# Fitting a minibinder to a lettuce S-protein homolog

How does a small protein grip a surface where polar backbone groups lie right beside oily side chains? The backbone needs hydrogen-bond partners to replace water, while the side chains need a nonpolar cover of matching shape. This site, formed by strands and loops of an S-protein homolog from Lactuca, poses both problems at once.

Target sequence: MHIIDSEIQNLIVHVLSKDNDLGNYTMTINDEFHWDFRRNFGETTEFSGHFYWMTSDNQIYQEVEFSVFNNHIADECGNKLLKTNKCFWLVKSDGFYFAKGSPSDLMFKYTWPH

Starting minibinder, 64 residues: VHEYVLTAREKAALRRVKRELGDDDRAFRAYARAEVRRKYKGLEHEKPGESYYQAILRYLRALR

This is the structural model for those sequences.
């Protein structure tokens, strides 16, 4: 799974699941956050993402939380058993875009709350 | 390049670790490796794991 900061000058990303809390990472334009995992047969793998659009003085301008990986996303990625295919979330100023295979052919999914 | 941000709780835990380990850099590295293994158990984590490892070491080495 890949998260790309396409347009947010100061972004904080927090990815977590029931088994792992990856913690908070700072990102700027063109940074990429990447992790890989294997889906166990018969198990549901789910990661949530918390996204913080920060001001230059480190205050939260906007924030949102949604599932960055679940069974629906896995189906869109064409994930193979025990291996994650390449899927991408692109973070833009007007919202969040999803892509598979490469960070192209973007599908708009979510907006920032304001 | 992304960078791991230590929380206040994580910083408090590292201050306790520093008190126990003193200025033992080998012990700092061993602790940091164990923390990466714990946080990313079952994941492939090249860059995120390295970022967390370096954040821990930087903080422990800066404490006096």
């Amino acid at each position: 799974m890949h998260i790309i900061d396409s347009e947010i000058q100061n972004l904080i990303v927090h990815v977590l699941s029931k088994d792992n809390d990856l913690g908070n990472y700072t990102m700027t334009i063109n940074d990429e956050f990447h992790w890989d995992f294997r889906r166990n047969f018969g198990e549901t793998t789910e990661f949530s993402g918390h996204f913080y659009w920060m001001t230059s003085d480190n205050q939260i301008y906007q924030e949102v939380e949604f599932s960055v990986f679940n069974n629906h996303i896995a189906d869109e990625c064409g994930n193979k058993l025990l291996k994650t295919n390449k899927c991408f979330w692109l973070v833009k100023s007007d919202g969040f875009y999803f892509a598979k295979g490469s960070p192209s052919d973007l599908m708009f999914k979510y907006t920032w709350p304001h | 390049v992304h960078e791991y941000v230590l929380t206040a709780r994580e910083k408090a835990a590292l201050r306790r670790v520093k008190r126990e380990l003193g200025d033992d850099d080998r012990a700092f590295r061993a602790y940091a490796r164990a923390e990466v293994r714990r946080k990313y158990k079952g994941l492939e984590h090249e860059k995120p794991g390295e970022s967390y490892y370096q954040a821990i070491l930087r903080y422990l080495r800066a404490l006096r």

The binder meets the site mainly through its N-terminal loop and the stretch from the end of helix 2 into helix 3. Every structure and change in binding here is computed by a model, and none is measured.

## 1. L43Y/Y52R

Binder L43, in a loop, rests against target N20, while Y52 in helix 3 only grazes target Y25. What happens with L43Y/Y52R?

The predicted effect is strongly negative, and the model cannot place the binder reliably. Either the bulkier ring or the new charge could be responsible.

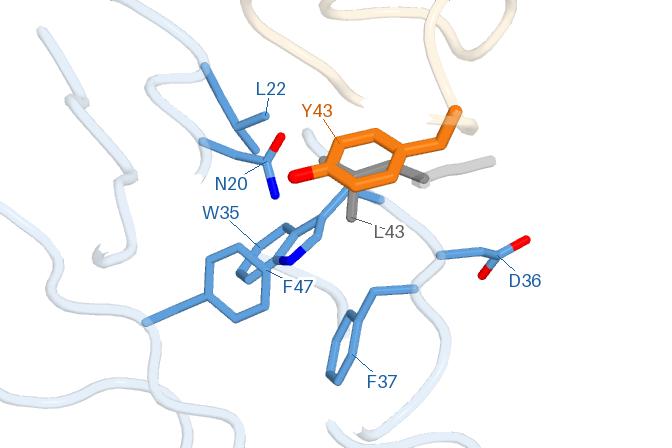
L43Y near target N20, L22 and W35, with the old side chain gray, the new one orange and target residues blue. Each close-up shows one of several predicted models, with close polar atoms joined by dashes; the description keeps to bonds found in a majority of the models.

## 2. Y40F

Binder Y40, in helix 2, lies against target L22 and hydrogen-bonds to its backbone and to target Y25. How does Y40F, which removes only the hydroxyl, fare?

It is predicted to be very harmful. No dependable complex emerges, suggesting that the starting design relies on those hydrogen bonds.

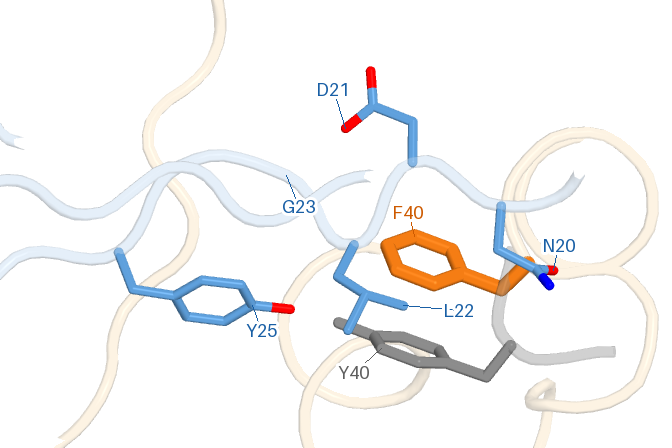
Y40F beside target L22 and Y25.

## 3. E3P/P48K

Binder E3 pairs backbone to backbone with target T26. P48, in helix 3, touches target Y25 and F33, and its backbone hydrogen-bonds to Y25. What does E3P/P48K do?

By the model, this variant is far less likely to bind, and its position is uncertain. Proline lacks an amide hydrogen for backbone pairing, and lysine brings charge to an aromatic patch, so either may be at fault.

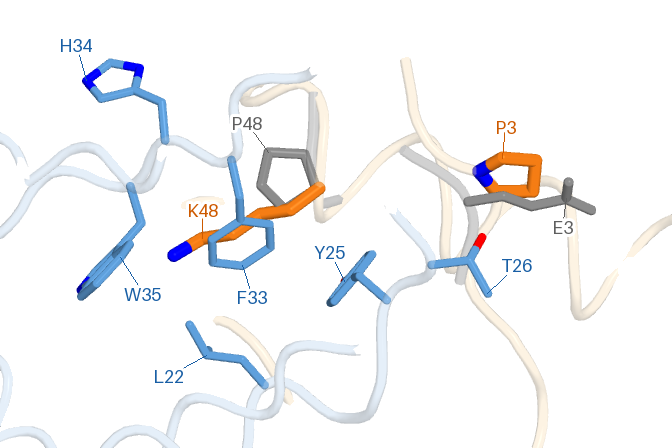
E3P/P48K laid onto the earlier pose, near target Y25, T26 and F33.

## 4. V5L/Y40F

Binder V5 pairs with the backbone of target N24 and touches N24 and T26. What if V5L accompanies Y40F, which removes the hydroxyl bonded to target L22 and Y25?

The predicted effect is strongly positive, and V5L/Y40F becomes the best design so far. L5 keeps valine's contacts and also reaches target I12. F40 still touches target L22, but its hydrogen bonds are gone, as is the one from binder P48 to target Y25.

Only V5L separates this from variant 2, so leucine makes the difference, probably by burying more nonpolar surface. Whether F40 is preferable to tyrosine alongside L5 remains untested.

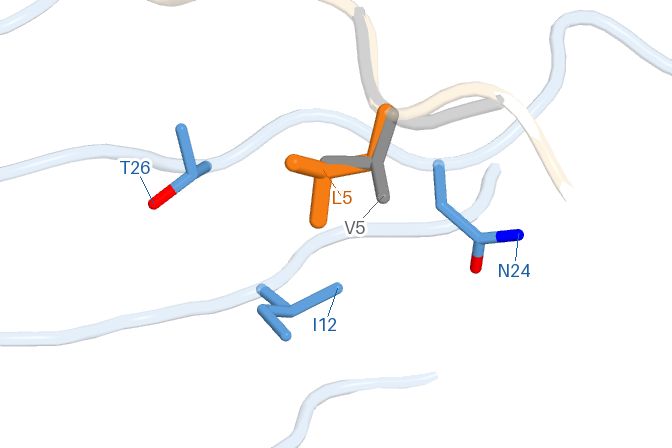
V5L among target I12, N24 and T26.

## 5. K39Q

Binder K39, in helix 2, lies along target L22, hydrogen-bonds to the backbone of target D21, and bonds through its own backbone to target N20. How does the polar but neutral K39Q compare?

It is predicted to be very harmful, leaving no trustworthy binding arrangement. Glutamine can donate hydrogen bonds, but may lack the reach or charge needed here.

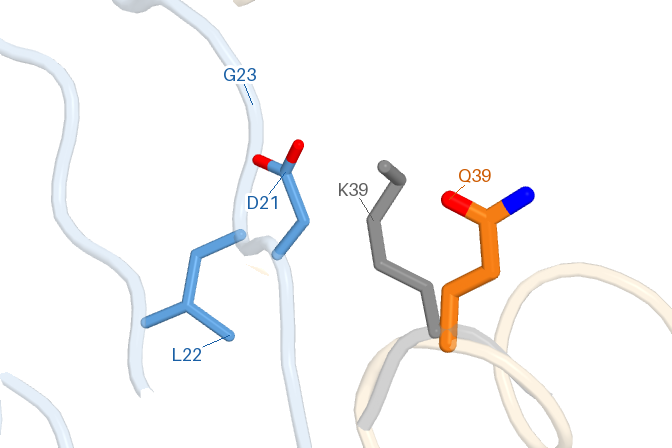
K39Q laid onto the earlier pose, beside target D21 and L22.

## 6. Y4L

In the binder's N-terminal loop, Y4 covers target G23 and Y25. What follows when Y4L trades the ring for a branched chain?

Binding becomes much less likely, by the model, which settles on no clear placement. Glycine leaves the target backbone exposed, and a flat ring plausibly covers it better than leucine does.

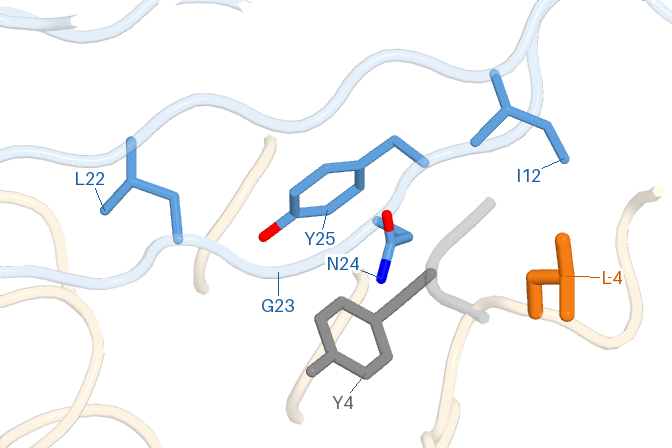
Y4L overlaid on the earlier pose, near target G23 and Y25.

## 7. L5M/F40I

Binder L5 touches target I12, N24 and T26, and F40 touches target L22. Both stay hydrophobic in L5M/F40I, so what should we expect?

The predicted effect is strongly negative, with no reliable contacts to inspect. Methionine is more flexible than leucine, and isoleucine is shorter than phenylalanine. Shape probably matters, though the two effects cannot be separated.

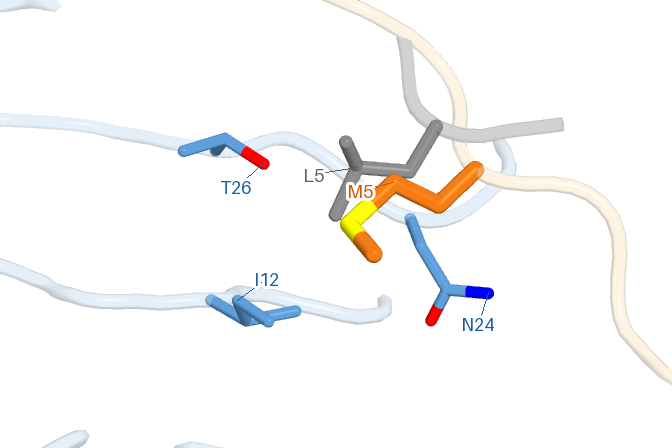
L5M beside target I12, N24 and T26.

## 8. K39D

Binder K39 offers a positive group to the backbone of target D21. What comes of reversing the charge with K39D?

The reversal is predicted to be very harmful, and the complex is left unresolved. Aspartate cannot donate lysine's hydrogen bond, and the acidic D21 may repel it.

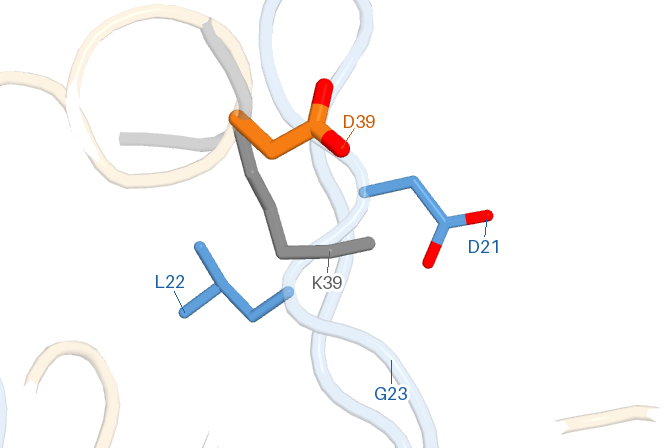
K39D laid onto the earlier pose, near target D21 and L22.

## 9. L5Y

Binder L5 spans target I12, N24 and T26 while pairing with the N24 backbone. What does a larger side chain, L5Y, bring?

By the model, the variant is far less likely to bind. Y5 touches only I12, and the backbone hydrogen bond disappears. The ring seems too large to let the loop lie close.

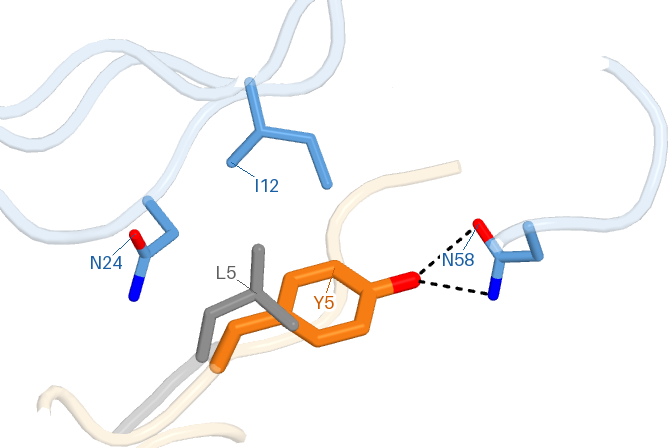
L5Y near target I12, N24 and N58, with the old binder laid onto the new pose.

## 10. V1Q/F40R

The backbone of binder V1 hydrogen-bonds to target D31, and F40 leans on target L22. How does the more polar pair V1Q/F40R do?

Its predicted effect is strongly negative, and no convincing interface forms. A charged arginine against leucine is a plausible cause, but V1Q may contribute.

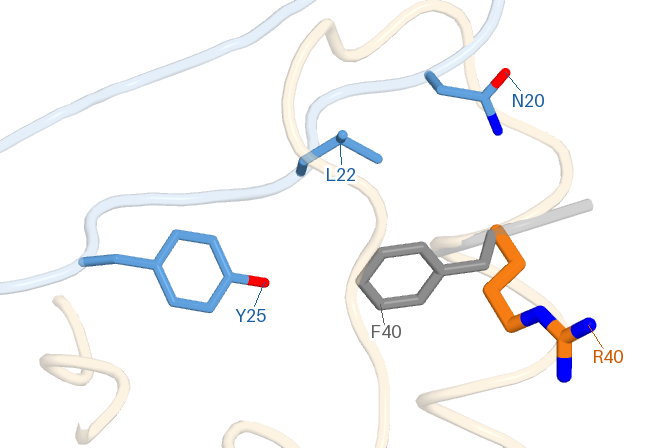
F40R overlaid on the earlier pose, near target N20, L22 and Y25.

## 11. K39A

Alanine suits helices, while binder K39 reaches out from its helix to target D21 and L22. Which consideration prevails in K39A?

The mutation is predicted to be very harmful, and the binder has no well-defined position. Together with glutamine and aspartate, alanine suggests that lysine's long stem and charged tip are hard to replace.

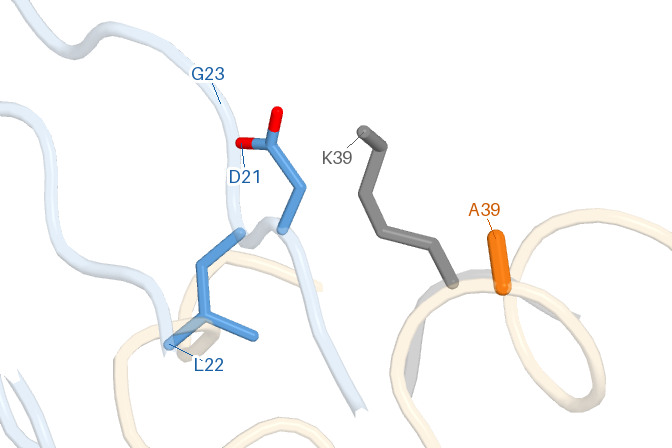
K39A laid onto the earlier pose, beside target D21, L22 and G23.

## 12. E44D

Binder E44, in a loop, touches target D36 and pairs with its backbone, bringing two negative charges close. What does the shorter E44D change?

It is predicted to be helpful and joins the best design so far. D44 keeps the contact and backbone bond without the close approach of charges, which probably eases repulsion. Binder L43 also gains contact with target W35, and P48 regains its hydrogen bond to target Y25.

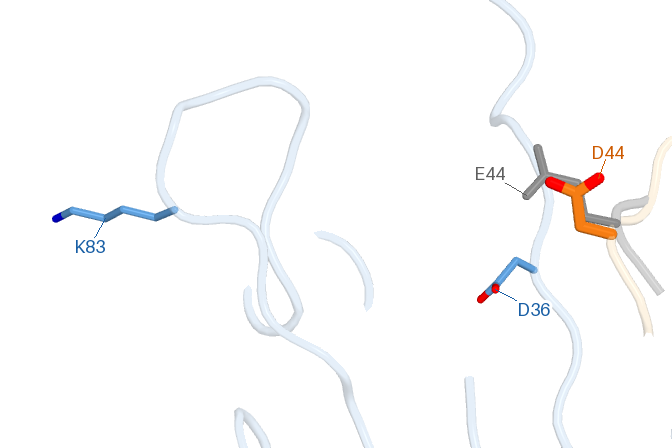
E44D with target D36 and K83.

## 13. L5V

With D44 in place, binder L5 still touches target I12, N24 and T26. What happens if L5V restores valine?

The predicted effect is strongly negative. V5 holds on to N24 but loses I12 and T26, and binder L43 loses target L22 and W35. The shorter side chain may alter how the whole binder sits.

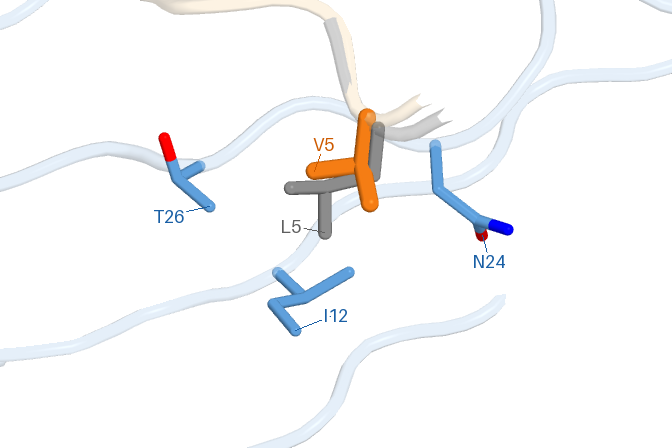
L5V near target I12, N24 and T26.

## 14. L5F

Phenylalanine offers a ring without tyrosine's hydroxyl. How does L5F suit leucine's place against target I12, N24 and T26?

Binding is much less likely, by the model. F5 keeps the backbone bond and touches N24 and T26 but misses I12, while binder L43 loses target W35. Extra bulk apparently cannot substitute for leucine's branched shape.

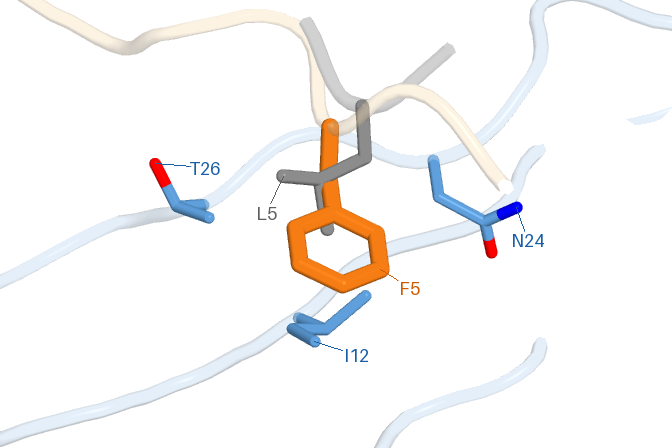
L5F among target I12, N24 and T26.

## 15. L5P

Binder L5 also uses its backbone, pairing with target N24. What does stiffening the loop with L5P do?

It is predicted to be very harmful, and the model finds no secure fit. Proline removes the amide hydrogen and restricts the backbone, which probably disrupts the pairing.

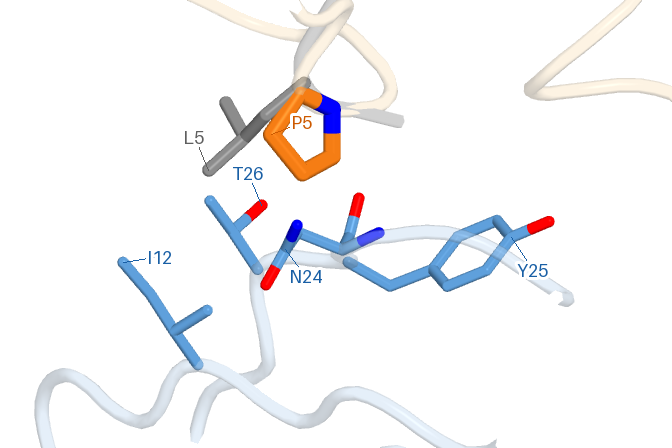
L5P laid onto the earlier pose, near target I12, N24 and T26.

## 16. V1Q/L5V

In the best design so far, V1 sits on target Y25 and F33 and pairs with the backbone of target E32, while L5 reaches target I12. What results from V1Q/L5V?

The predicted effect is negative. Q1 makes a backbone hydrogen bond to target D31 instead, and V5 keeps target N24 and T26 but misses I12. Binder L43 loses target L22 and W35, and P48 its bond to target Y25. Reduced nonpolar contact is the likely cost, though the contacts do not clearly explain why it is milder than with L5V alone.

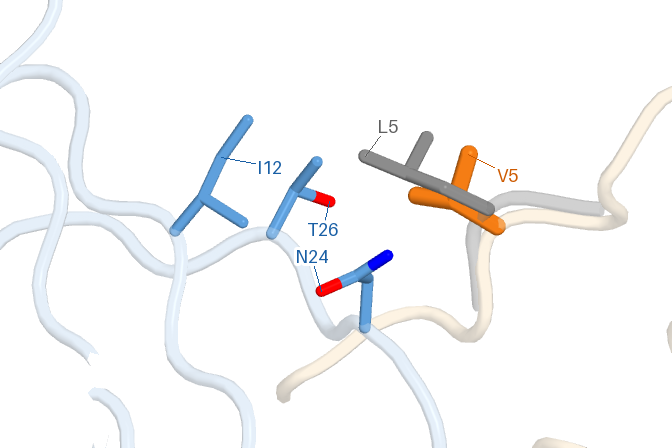
L5V beside target I12, N24 and T26.

## 17. V1N

What if only binder V1, lying on target Y25 and F33, changes, as in V1N?

This variant is less likely to bind, by the model. N1 merely brushes target D31 and E32, and binder L43 again loses target L22 and W35. A small polar amide is probably a poor cover for the aromatic pair.

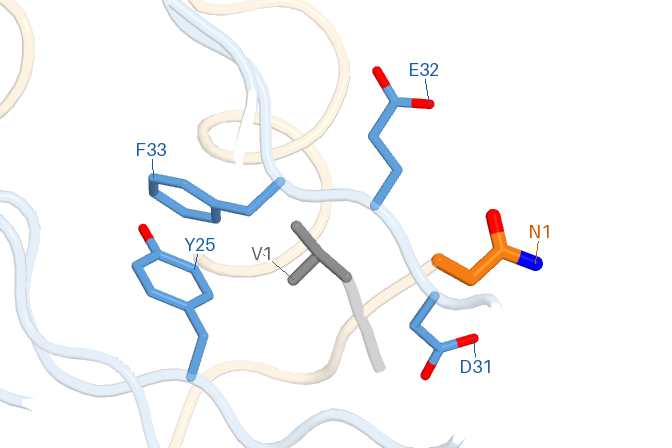
V1N near target Y25, D31, E32 and F33.

## 18. H2I

In the best design so far, H2 pairs backbone to backbone with target T26. What does the nonpolar H2I do there?

The predicted effect is positive, and the mutation is kept. I2 nestles against target Y25, M27, D31 and F33, while binder V1 returns to its backbone bond with target D31. Isoleucine likely suits this mostly hydrophobic patch better than histidine does.

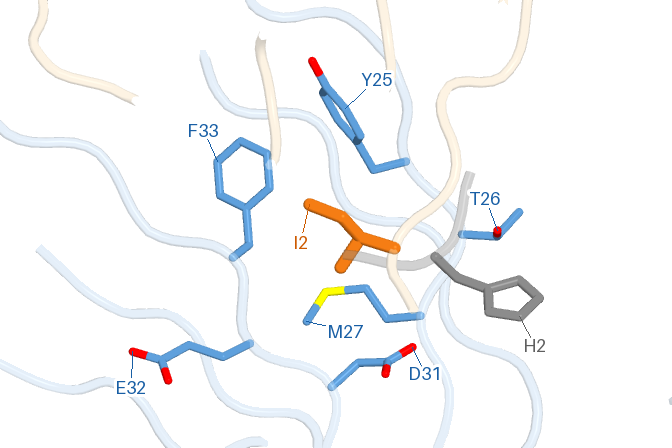
H2I among target Y25, M27, D31 and F33.

## 19. Y4F/K39N

Binder Y4 covers target G23 and Y25, and K39 engages target N20, D21 and L22. How does Y4F/K39N fare?

The pair is predicted to be very harmful, yielding no credible arrangement. The other mutations at position 39 make asparagine the likelier cause, but neither change is tested alone.

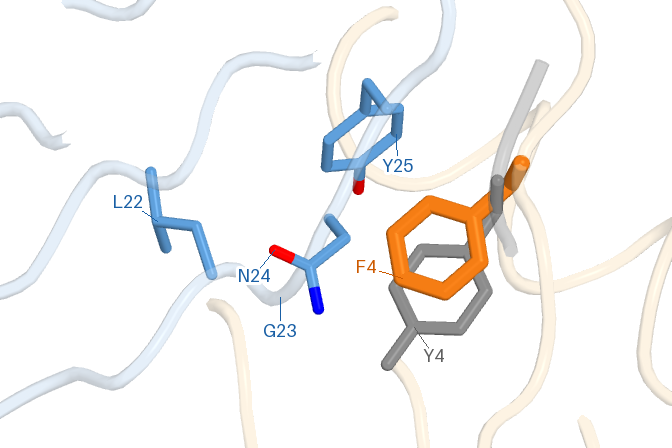
Y4F overlaid on the earlier pose, near target G23 and Y25.

## What does this target want?

The best design overall is variant 18, which carries H2I/V5L/Y40F/E44D. By the model, it is far more likely to bind than the start, and its interface is predicted with confidence.

Final sequence: VIEYLLTAREKAALRRVKRELGDDDRAFRAYARAEVRRKFKGLDHEKPGESYYQAILRYLRALR

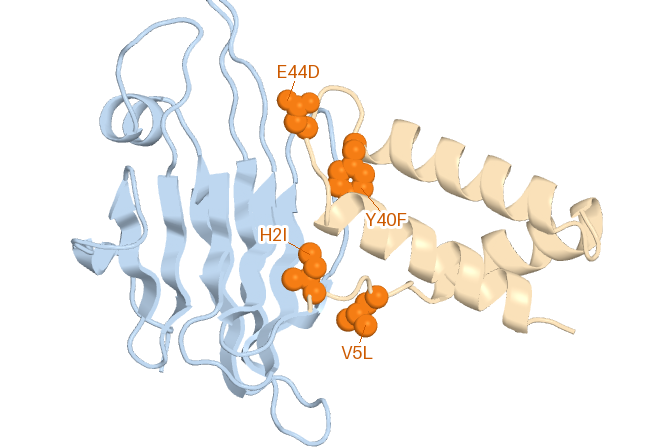
The final complex, with the target pale blue, the binder pale orange and the side chains of H2I/V5L/Y40F/E44D as orange spheres.

The predictions favor an N-terminal loop that pairs with the backbone of target T26 and N24 through binder positions 3 and 5, which argues against proline there. They favor isoleucine at position 2 for the patch around target Y25, M27 and F33, and tyrosine over leucine at 4. At position 5 they favor leucine, the only residue tried that both reaches target I12 and keeps the backbone bond. Valine and aromatic rings at 5 are best avoided, as is asparagine at 1.

Farther along the binder, the predictions favor lysine at 39, reaching the backbone of target D21, over shorter neutral or acidic residues. Phenylalanine at 40 serves against target L22 when L5 is present, with no evidence that it helps by itself. Binder L43 and P48 supply nonpolar contact, though neither is varied alone. At 44 the model prefers aspartate to glutamate, keeping the backbone bond to target D36 without crowding like charges.